# A nanobody against the FAD assembly factor SdhE

Target, SdhE from Thiotrichales: MPALSRYKLLCRRGMKELDVVLVRYLDRHYSDADSAELAQFDELLAMQDPELFGVLFELMPEPPHLQQVIAKIRIP

Starting nanobody, numbered sequentially along the chain: QVQLVESGGGLVQAGGSLRLSCAASGSLSSNAIMGWYRQAPGKQRELVAAINMGGNTKYADSVKGRFTLSRDNAKNTVYLQMNSLKPEDTAVYYCNVLQLDDYWGQGTQVTVSS

A model of the two together, with the target as the first chain:
Amino acid sequence: MPALSRYKLLCRRGMKELDVVLVRYLDRHYSDADSAELAQFDELLAMQDPELFGVLFELMPEPPHLQQVIAKIRIP
Amino acid sequence: QVQLVESGGGLVQAGGSLRLSCAASGSLSSNAIMGWYRQAPGKQRELVAAINMGGNTKYADSVKGRFTLSRDNAKNTVYLQMNSLKPEDTAVYYCNVLQLDDYWGQGTQVTVSS
């Protein structure tokens, strides 16, 4: 599966609060992201929805190595 | 399978208080997140407050300091204490549980008159 198509599939979590911020990140940043940034995004997308929601919406501490990609996801 | 029963909505004057309750039946996972969302006429649904199983909370900026979300683990119930209510808080309030799937209550109307 092509990488962008894989990311689009993984961003469809089924809860619009998650879908909107993940798709927005992909639209804004995929073309310019280096491999390290995409590896961070991969790690986020591998989380189950409650953990992903908790990290993105500040219910739990964010892993320090993911702070930069998380900051980009949160920017409106 | 999770069913959610909301209660506590109603009509209140500005400056008043209401307490919403949401009781979850069925199996909650250890990583479930419970929360309240609201939707006013003509607006998109927005997060009001969420709480994880460890008791960590997140509030929308518009309600910080006025609303308090708490949980009763023995009853699988969350409570939203809404103080200093404003007409802008008028909306249908929905309870949500996010785990493998997300589950929603039917909604309870909160109306704040000036």

Every structure and outcome here was predicted by a model, not measured in an experiment.

## CDR3 and CDR1 around target Pro50

In round 1, Ala50Thr + Asn56Arg + Leu98Gln was a large loss for predicted binding, so the starting design remained the incumbent, the best so far. Binder Leu98 in CDR3 had nestled among target Met15, Asp49, Pro50 and Phe53, while both CDR2 positions lay by target Leu59. The variant could not be placed reliably; polar glutamine may have suited the largely hydrophobic patch poorly.

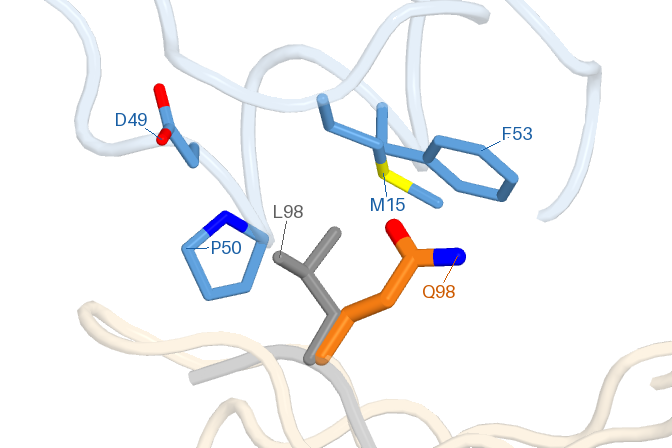
Leu98Gln overlaid on the earlier pose, old side chain gray and new orange, with target Met15, Asp49, Pro50 and Phe53 blue. Only one of the repeated predictions is pictured each time, with dashes for its possible hydrogen bonds; the text goes by what most predictions agree on, which may be fewer bonds.

Had the binder taken on Asn31Arg + Ile33Thr in round 2, the predicted result would have been much weaker binding. In CDR1, Asn31 had hydrogen-bonded to target Gln48, and Ile33 had covered target Pro50, Phe53 and Leu59. No dependable complex emerged, and losing either the bond or the nonpolar cover could have been responsible.

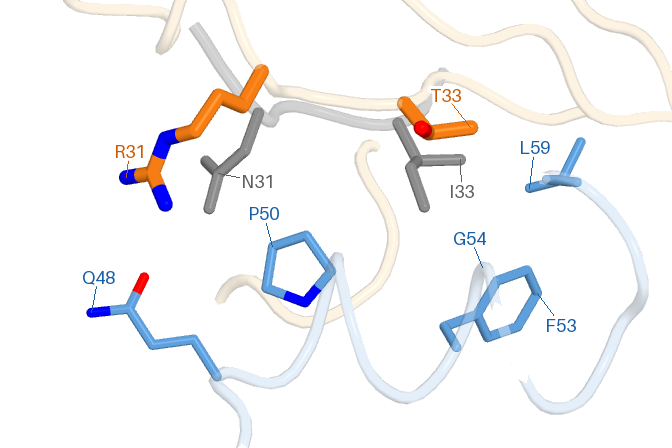
Asn31Arg + Ile33Thr overlaid near target Gln48, Pro50, Phe53 and Leu59.

Introduced into the incumbent in round 3, Thr57Ser + Leu98Ala produced a large loss in modelled binding. Binder Thr57 in CDR2 had only grazed target Leu59, so removing most of the well-packed leucine seemed the likelier cause, although the new contacts were uncertain.

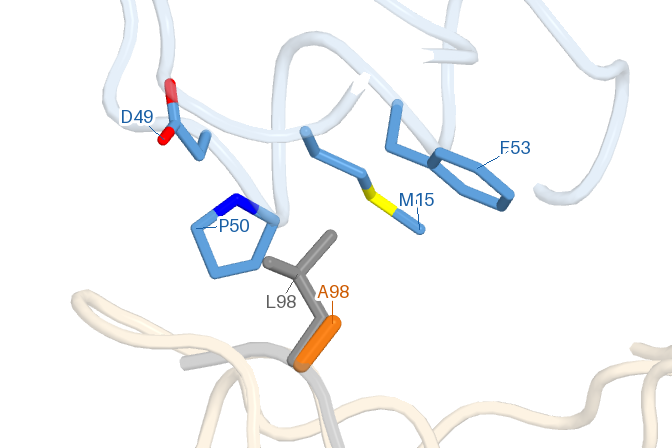
Leu98Ala overlaid near target Met15, Asp49, Pro50 and Phe53.

Predicted binding under Ile51Leu + Asn52Asp + Leu98Val, in round 4, was severely impaired, and the complex was poorly defined. Binder Asn52 in CDR2 had hydrogen-bonded to the backbone of target Leu59, and aspartate lacks its donor group. Valine kept position 98 hydrophobic but may have been too short.

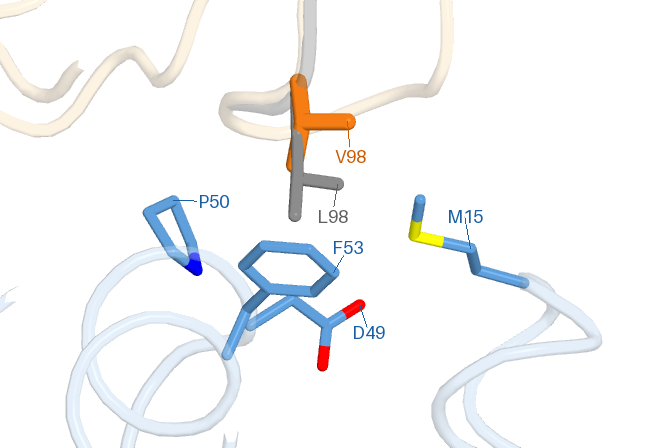
Leu98Val overlaid near target Met15, Asp49, Pro50 and Phe53.

## Target Glu58 and the nonpolar surface

In round 5, predicted affinity after Lys58Arg + Asp102Gln was about unchanged, and the incumbent stayed. Arginine in CDR2 preserved lysine's salt bridge to target Glu58 and its packing against Leu59, while glutamine in CDR3, like aspartate, skimmed target Gly14 and Met15. Binder Asn56 gained packing against target Leu59, but framework Tyr37 lost target Met15, and framework Arg45 lost its salt bridge to target Glu17.

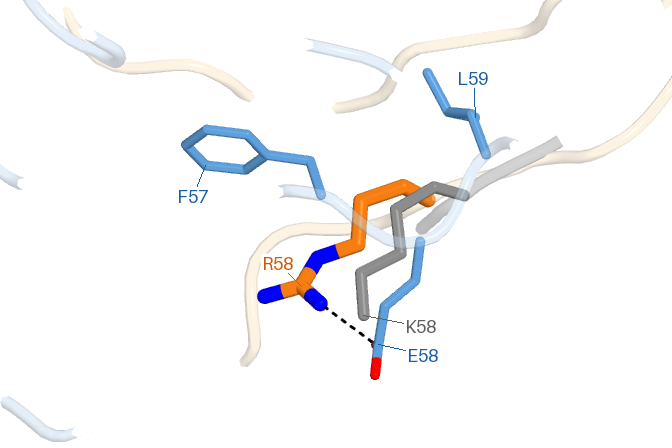
Lys58Arg beside target Phe57, Glu58 and Leu59.

Round 6's Asn31Ile + Asn96Gly + Leu98Ile was a large loss for computed binding, leaving no trustworthy contacts to inspect. Isoleucine's side chain could not replace binder Asn31's hydrogen bond to target Gln48. Glycine may also have loosened CDR3, and isoleucine at 98, branching nearer the backbone than leucine, may have fitted less well.

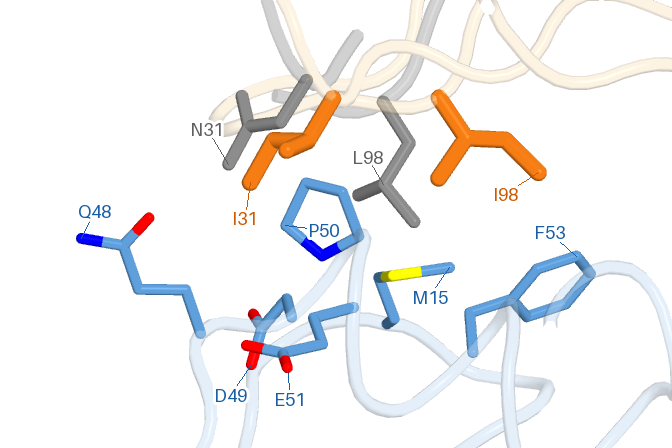
Asn31Ile + Leu98Ile beside target Met15, Gln48, Pro50 and Phe53.

Had the binder adopted Ile33Phe + Thr57Ile + Leu98Ile in round 7, predicted binding would have fallen steeply. Binder Ile33 and Leu98 had both pressed against target Pro50 and Phe53. Their replacements were also hydrophobic, yet gave no convincing complex, suggesting that shape mattered here too.

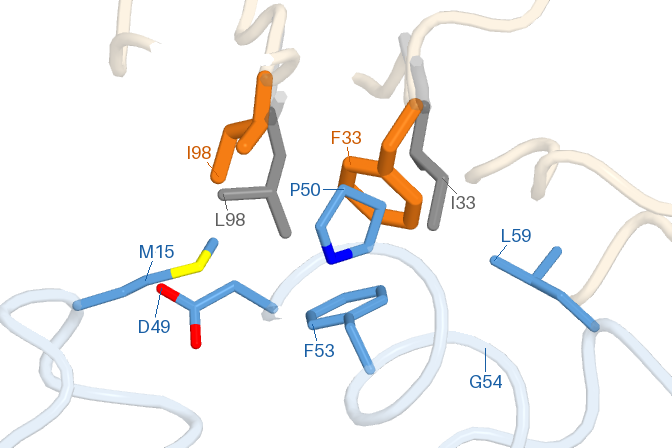
Ile33Phe + Leu98Ile overlaid near target Met15, Pro50, Phe53 and Leu59.

Placed in the incumbent in round 8, Thr57Met + Lys58Ser produced a large drop in predicted binding. The new geometry was uncertain, but short, neutral serine could not keep the salt bridge to target Glu58 that lysine and arginine had made. Methionine's contribution could not be separated.

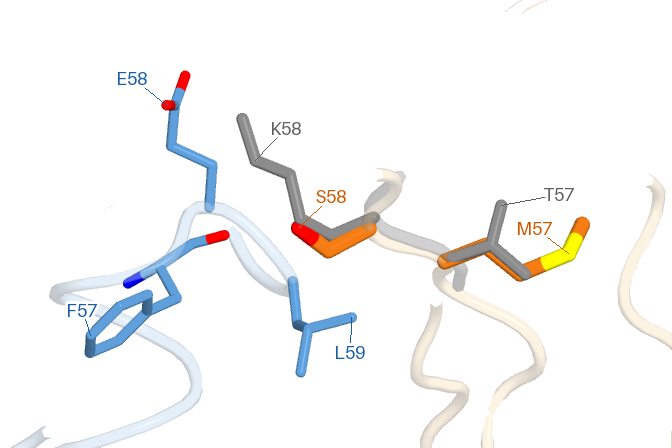
Thr57Met + Lys58Ser overlaid near target Phe57, Glu58 and Leu59.

## The rim and centre of the interface

Modelled binding under Thr57Val + Leu100Tyr + Asp102Val, in round 9, was greatly improved, and this variant became the incumbent. Binder Val57 still only brushed target Leu59, as binder Val102 did target Gly14 and Met15. In CDR3, Tyr100 lightly met target Asp49, where leucine had made no lasting contact, and binder Ala50 gained packing against target Phe53. These small shifts hardly explained so large a gain, though removing a charge beside the target's methionine may have helped.

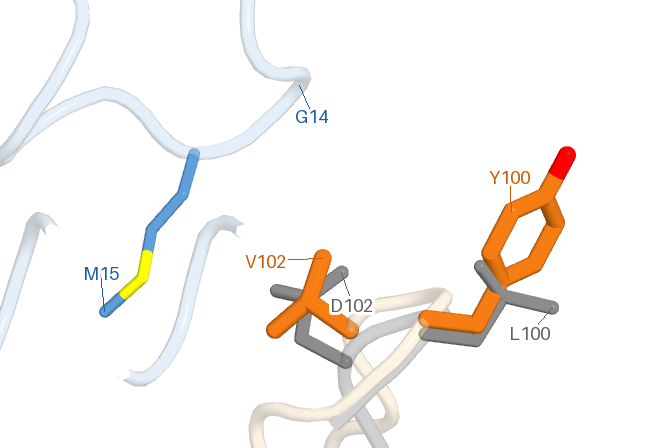
Leu100Tyr + Asp102Val with target Gly14 and Met15.

In round 10, expected affinity after Asn31Trp + Asn52Tyr was sharply reduced, and the variant found no clear placement. The binder's two asparagines had hydrogen-bonded to target Gln48 and the Leu59 backbone, and bulky aromatic rings may have crowded those sites.

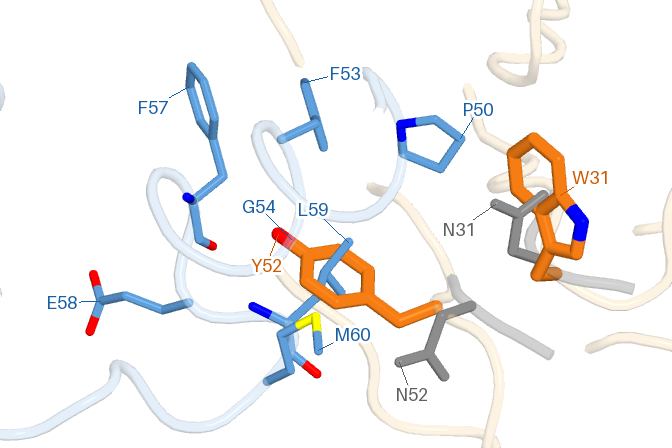
Asn31Trp + Asn52Tyr overlaid near target Pro50, Phe53, Leu59 and Met60.

Round 11's Ile33Gly + Val57Leu + Leu98Tyr was a heavy loss for predicted binding. Glycine removed one side chain from target Pro50 and Phe53, while tyrosine enlarged another against the same surface. A gap beside a clash was plausible, but no reliable structure showed it.

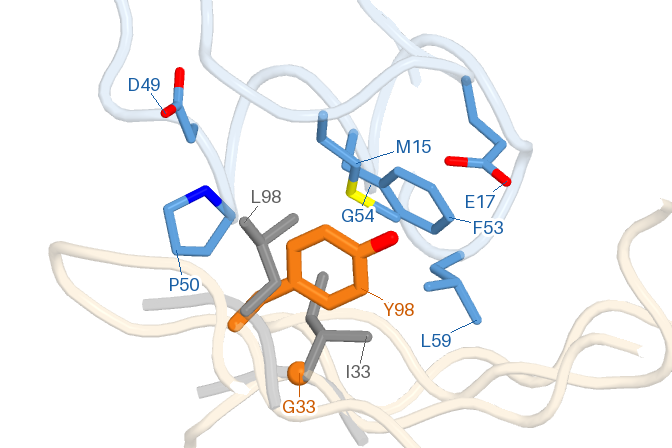
Ile33Gly + Leu98Tyr overlaid near target Met15, Pro50, Phe53 and Leu59.

## The loops around target Leu59 and Met15

Had the binder accepted Asn52Leu + Asn56Arg + Leu98Val in round 12, computed binding would have been far weaker. Leucine could not supply binder Asn52's hydrogen bond to target Leu59, and the other two mutations had each appeared in earlier losses. With the complex unresolved, none could be singled out.

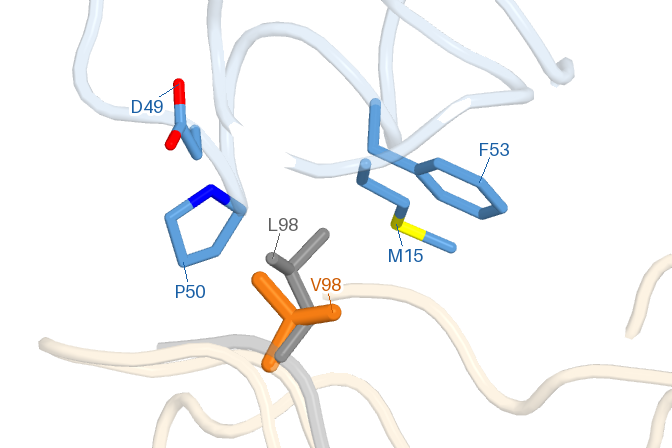
Leu98Val overlaid near target Met15, Asp49, Pro50 and Phe53.

Introduced into the incumbent in round 13, Asn52Thr + Tyr100Phe produced a gain in predicted binding, and both mutations were carried forward. Binder Thr52 rested against target Leu59 instead of bonding to its backbone, so that particular bond was dispensable. Binder Phe100 made no persistent contact, and binder Ala50 lost its packing with target Phe53. Threonine's methyl group may have suited the target's leucine, but neither mutation was tested alone.

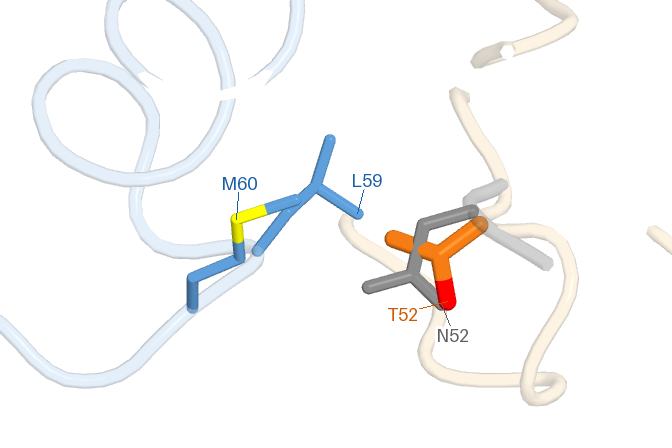
Asn52Thr beside target Leu59 and Met60.

Predicted binding under Ile33Tyr + Lys58Arg, in round 14, was badly impaired, with no credible arrangement of the partners. Arginine had been tolerated in round 5, albeit in another background. Suspicion therefore fell on tyrosine, perhaps too bulky for isoleucine's place among target Pro50, Phe53 and Leu59.

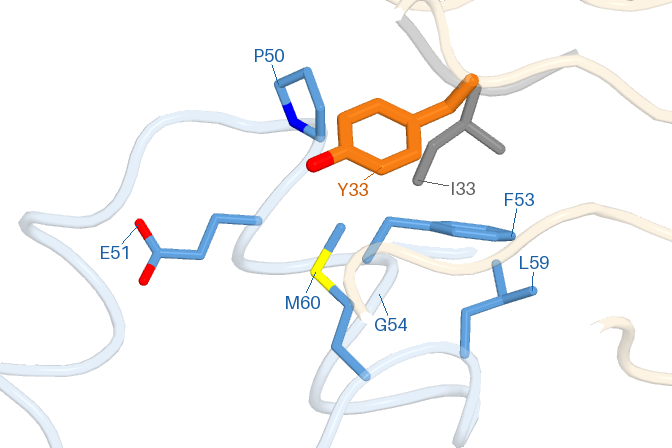
Ile33Tyr overlaid near target Pro50, Phe53 and Leu59.

In round 15, modelled affinity after Lys58Arg + Asn96Ile + Phe100Trp was greatly reduced. Arginine retained the charge facing target Glu58, binder Asn96 had scarcely reached target Met15, and binder Phe100 had lacked a stable partner. The old contacts did not explain the loss, and the new ones were uncertain.

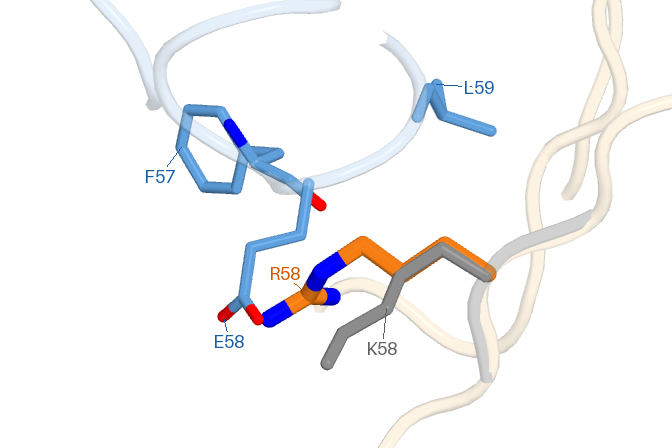
Lys58Arg overlaid near target Phe57, Glu58 and Leu59.

Round 16's Thr52Ser + Phe100Asp + Val102His was a large loss for predicted binding. Serine touched target Leu59 and hydrogen-bonded to its backbone, aspartate found no lasting partner, and histidine lay against target Met15, as valine by then had. Binder Ile33, Leu47 and Asn56 gained packing with target Met60, Glu17 and Leu59, respectively. However, framework Tyr37 lost target Met15 and Glu17, and framework Arg45 lost its salt bridge. Similar framework losses had been tolerated in round 5, making this a partial explanation at best.

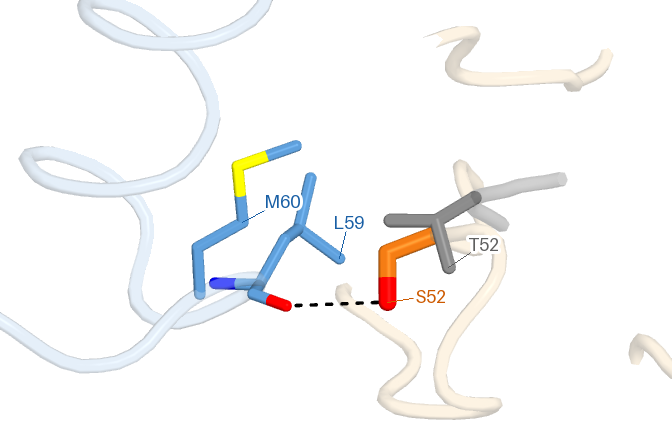
Thr52Ser beside target Leu59 and Met60.

Had the binder taken on Ile33Tyr + Val57Ile + Val102Thr in round 17, the expected result would have been much poorer binding. As in round 14, tyrosine may have crowded target Pro50 and Phe53, while threonine added polarity beside target Met15. The complex was too uncertain to distinguish these effects.

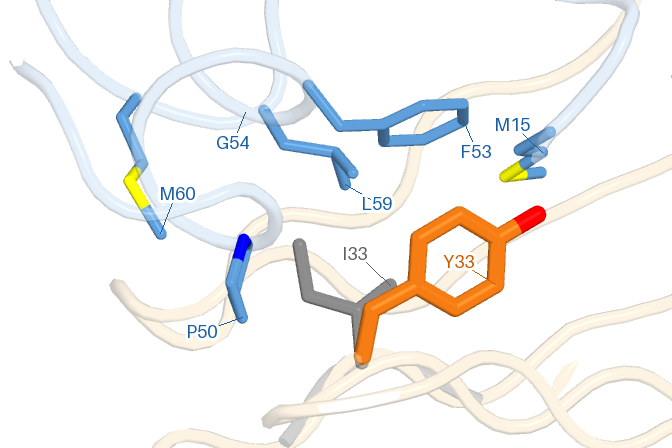
Ile33Tyr overlaid near target Pro50, Phe53, Leu59 and Met60.

Added to the incumbent in round 18, Ala50Leu + Gln99Glu produced a large loss in computed binding, without a reliable placement. Leucine may have overfilled the space between binder Ala50 and target Leu59. Alternatively, the new CDR3 glutamate may have repelled target Asp49, which glutamine had lightly touched.

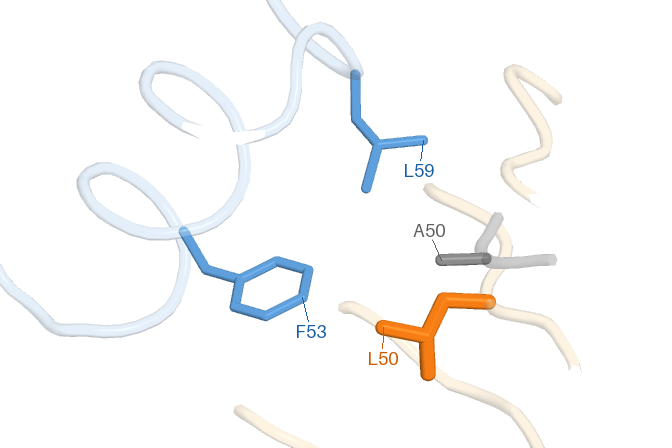
Ala50Leu beside target Phe53 and Leu59.

Predicted binding under Asn56Phe + Lys58Gly + Phe100Tyr, in round 19, was severely impaired. In the incumbent, Asn56 had hydrogen-bonded to the backbone of target Leu59, and Lys58 had paired with target Glu58. Neither new side chain could do the same, a plausible cause, although the variant's position remained unclear.

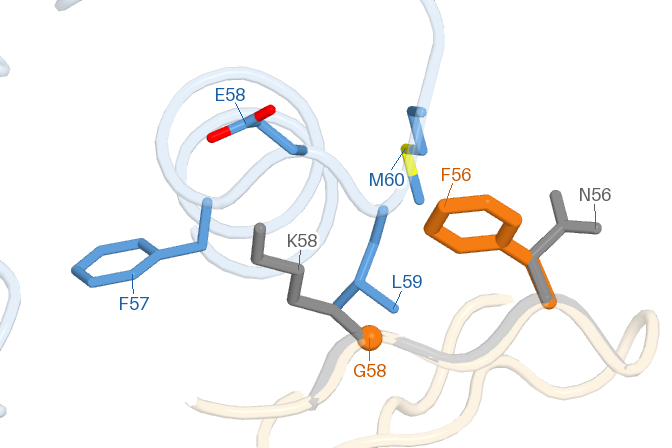
Asn56Phe + Lys58Gly overlaid near target Phe57, Glu58, Leu59 and Met60.

## The whole interface

The best design carried Asn52Thr + Thr57Val + Leu100Phe + Asp102Val. Its interface was modelled with confidence, and it was predicted to bind far better than the starting nanobody.

Its sequence: QVQLVESGGGLVQAGGSLRLSCAASGSLSSNAIMGWYRQAPGKQRELVAAITMGGNVKYADSVKGRFTLSRDNAKNTVYLQMNSLKPEDTAVYYCNVLQFDVYWGQGTQVTVSS

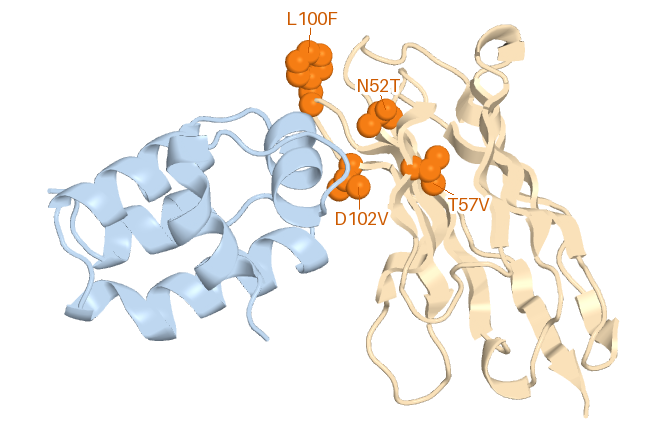
The final complex, target pale blue and binder pale orange, with side chains changed from the start as orange spheres.

The predictions favored medium-sized aliphatic side chains at the centre: binder Ile33 and Leu98 over target Pro50 and Phe53. Every variant that altered either fared far worse, though always alongside other mutations. Around target Leu59, they favored the binder's small Ala50, compact Thr52 and hydrogen-bonding Asn56, with a long, positive side chain at 58 for target Glu58. Binder Asn31 bonded to target Gln48, while framework Tyr37, Arg45 and Leu47 together engaged target Met15, Glu17 and Phe53.

At the rim, the predictions favored the binder's nonpolar Val57, Phe100 and Val102 as a set. They argued against reshaping binder positions 33 and 98, enlarging 50, giving up the amides at 31 and 56, or removing the charge at 58.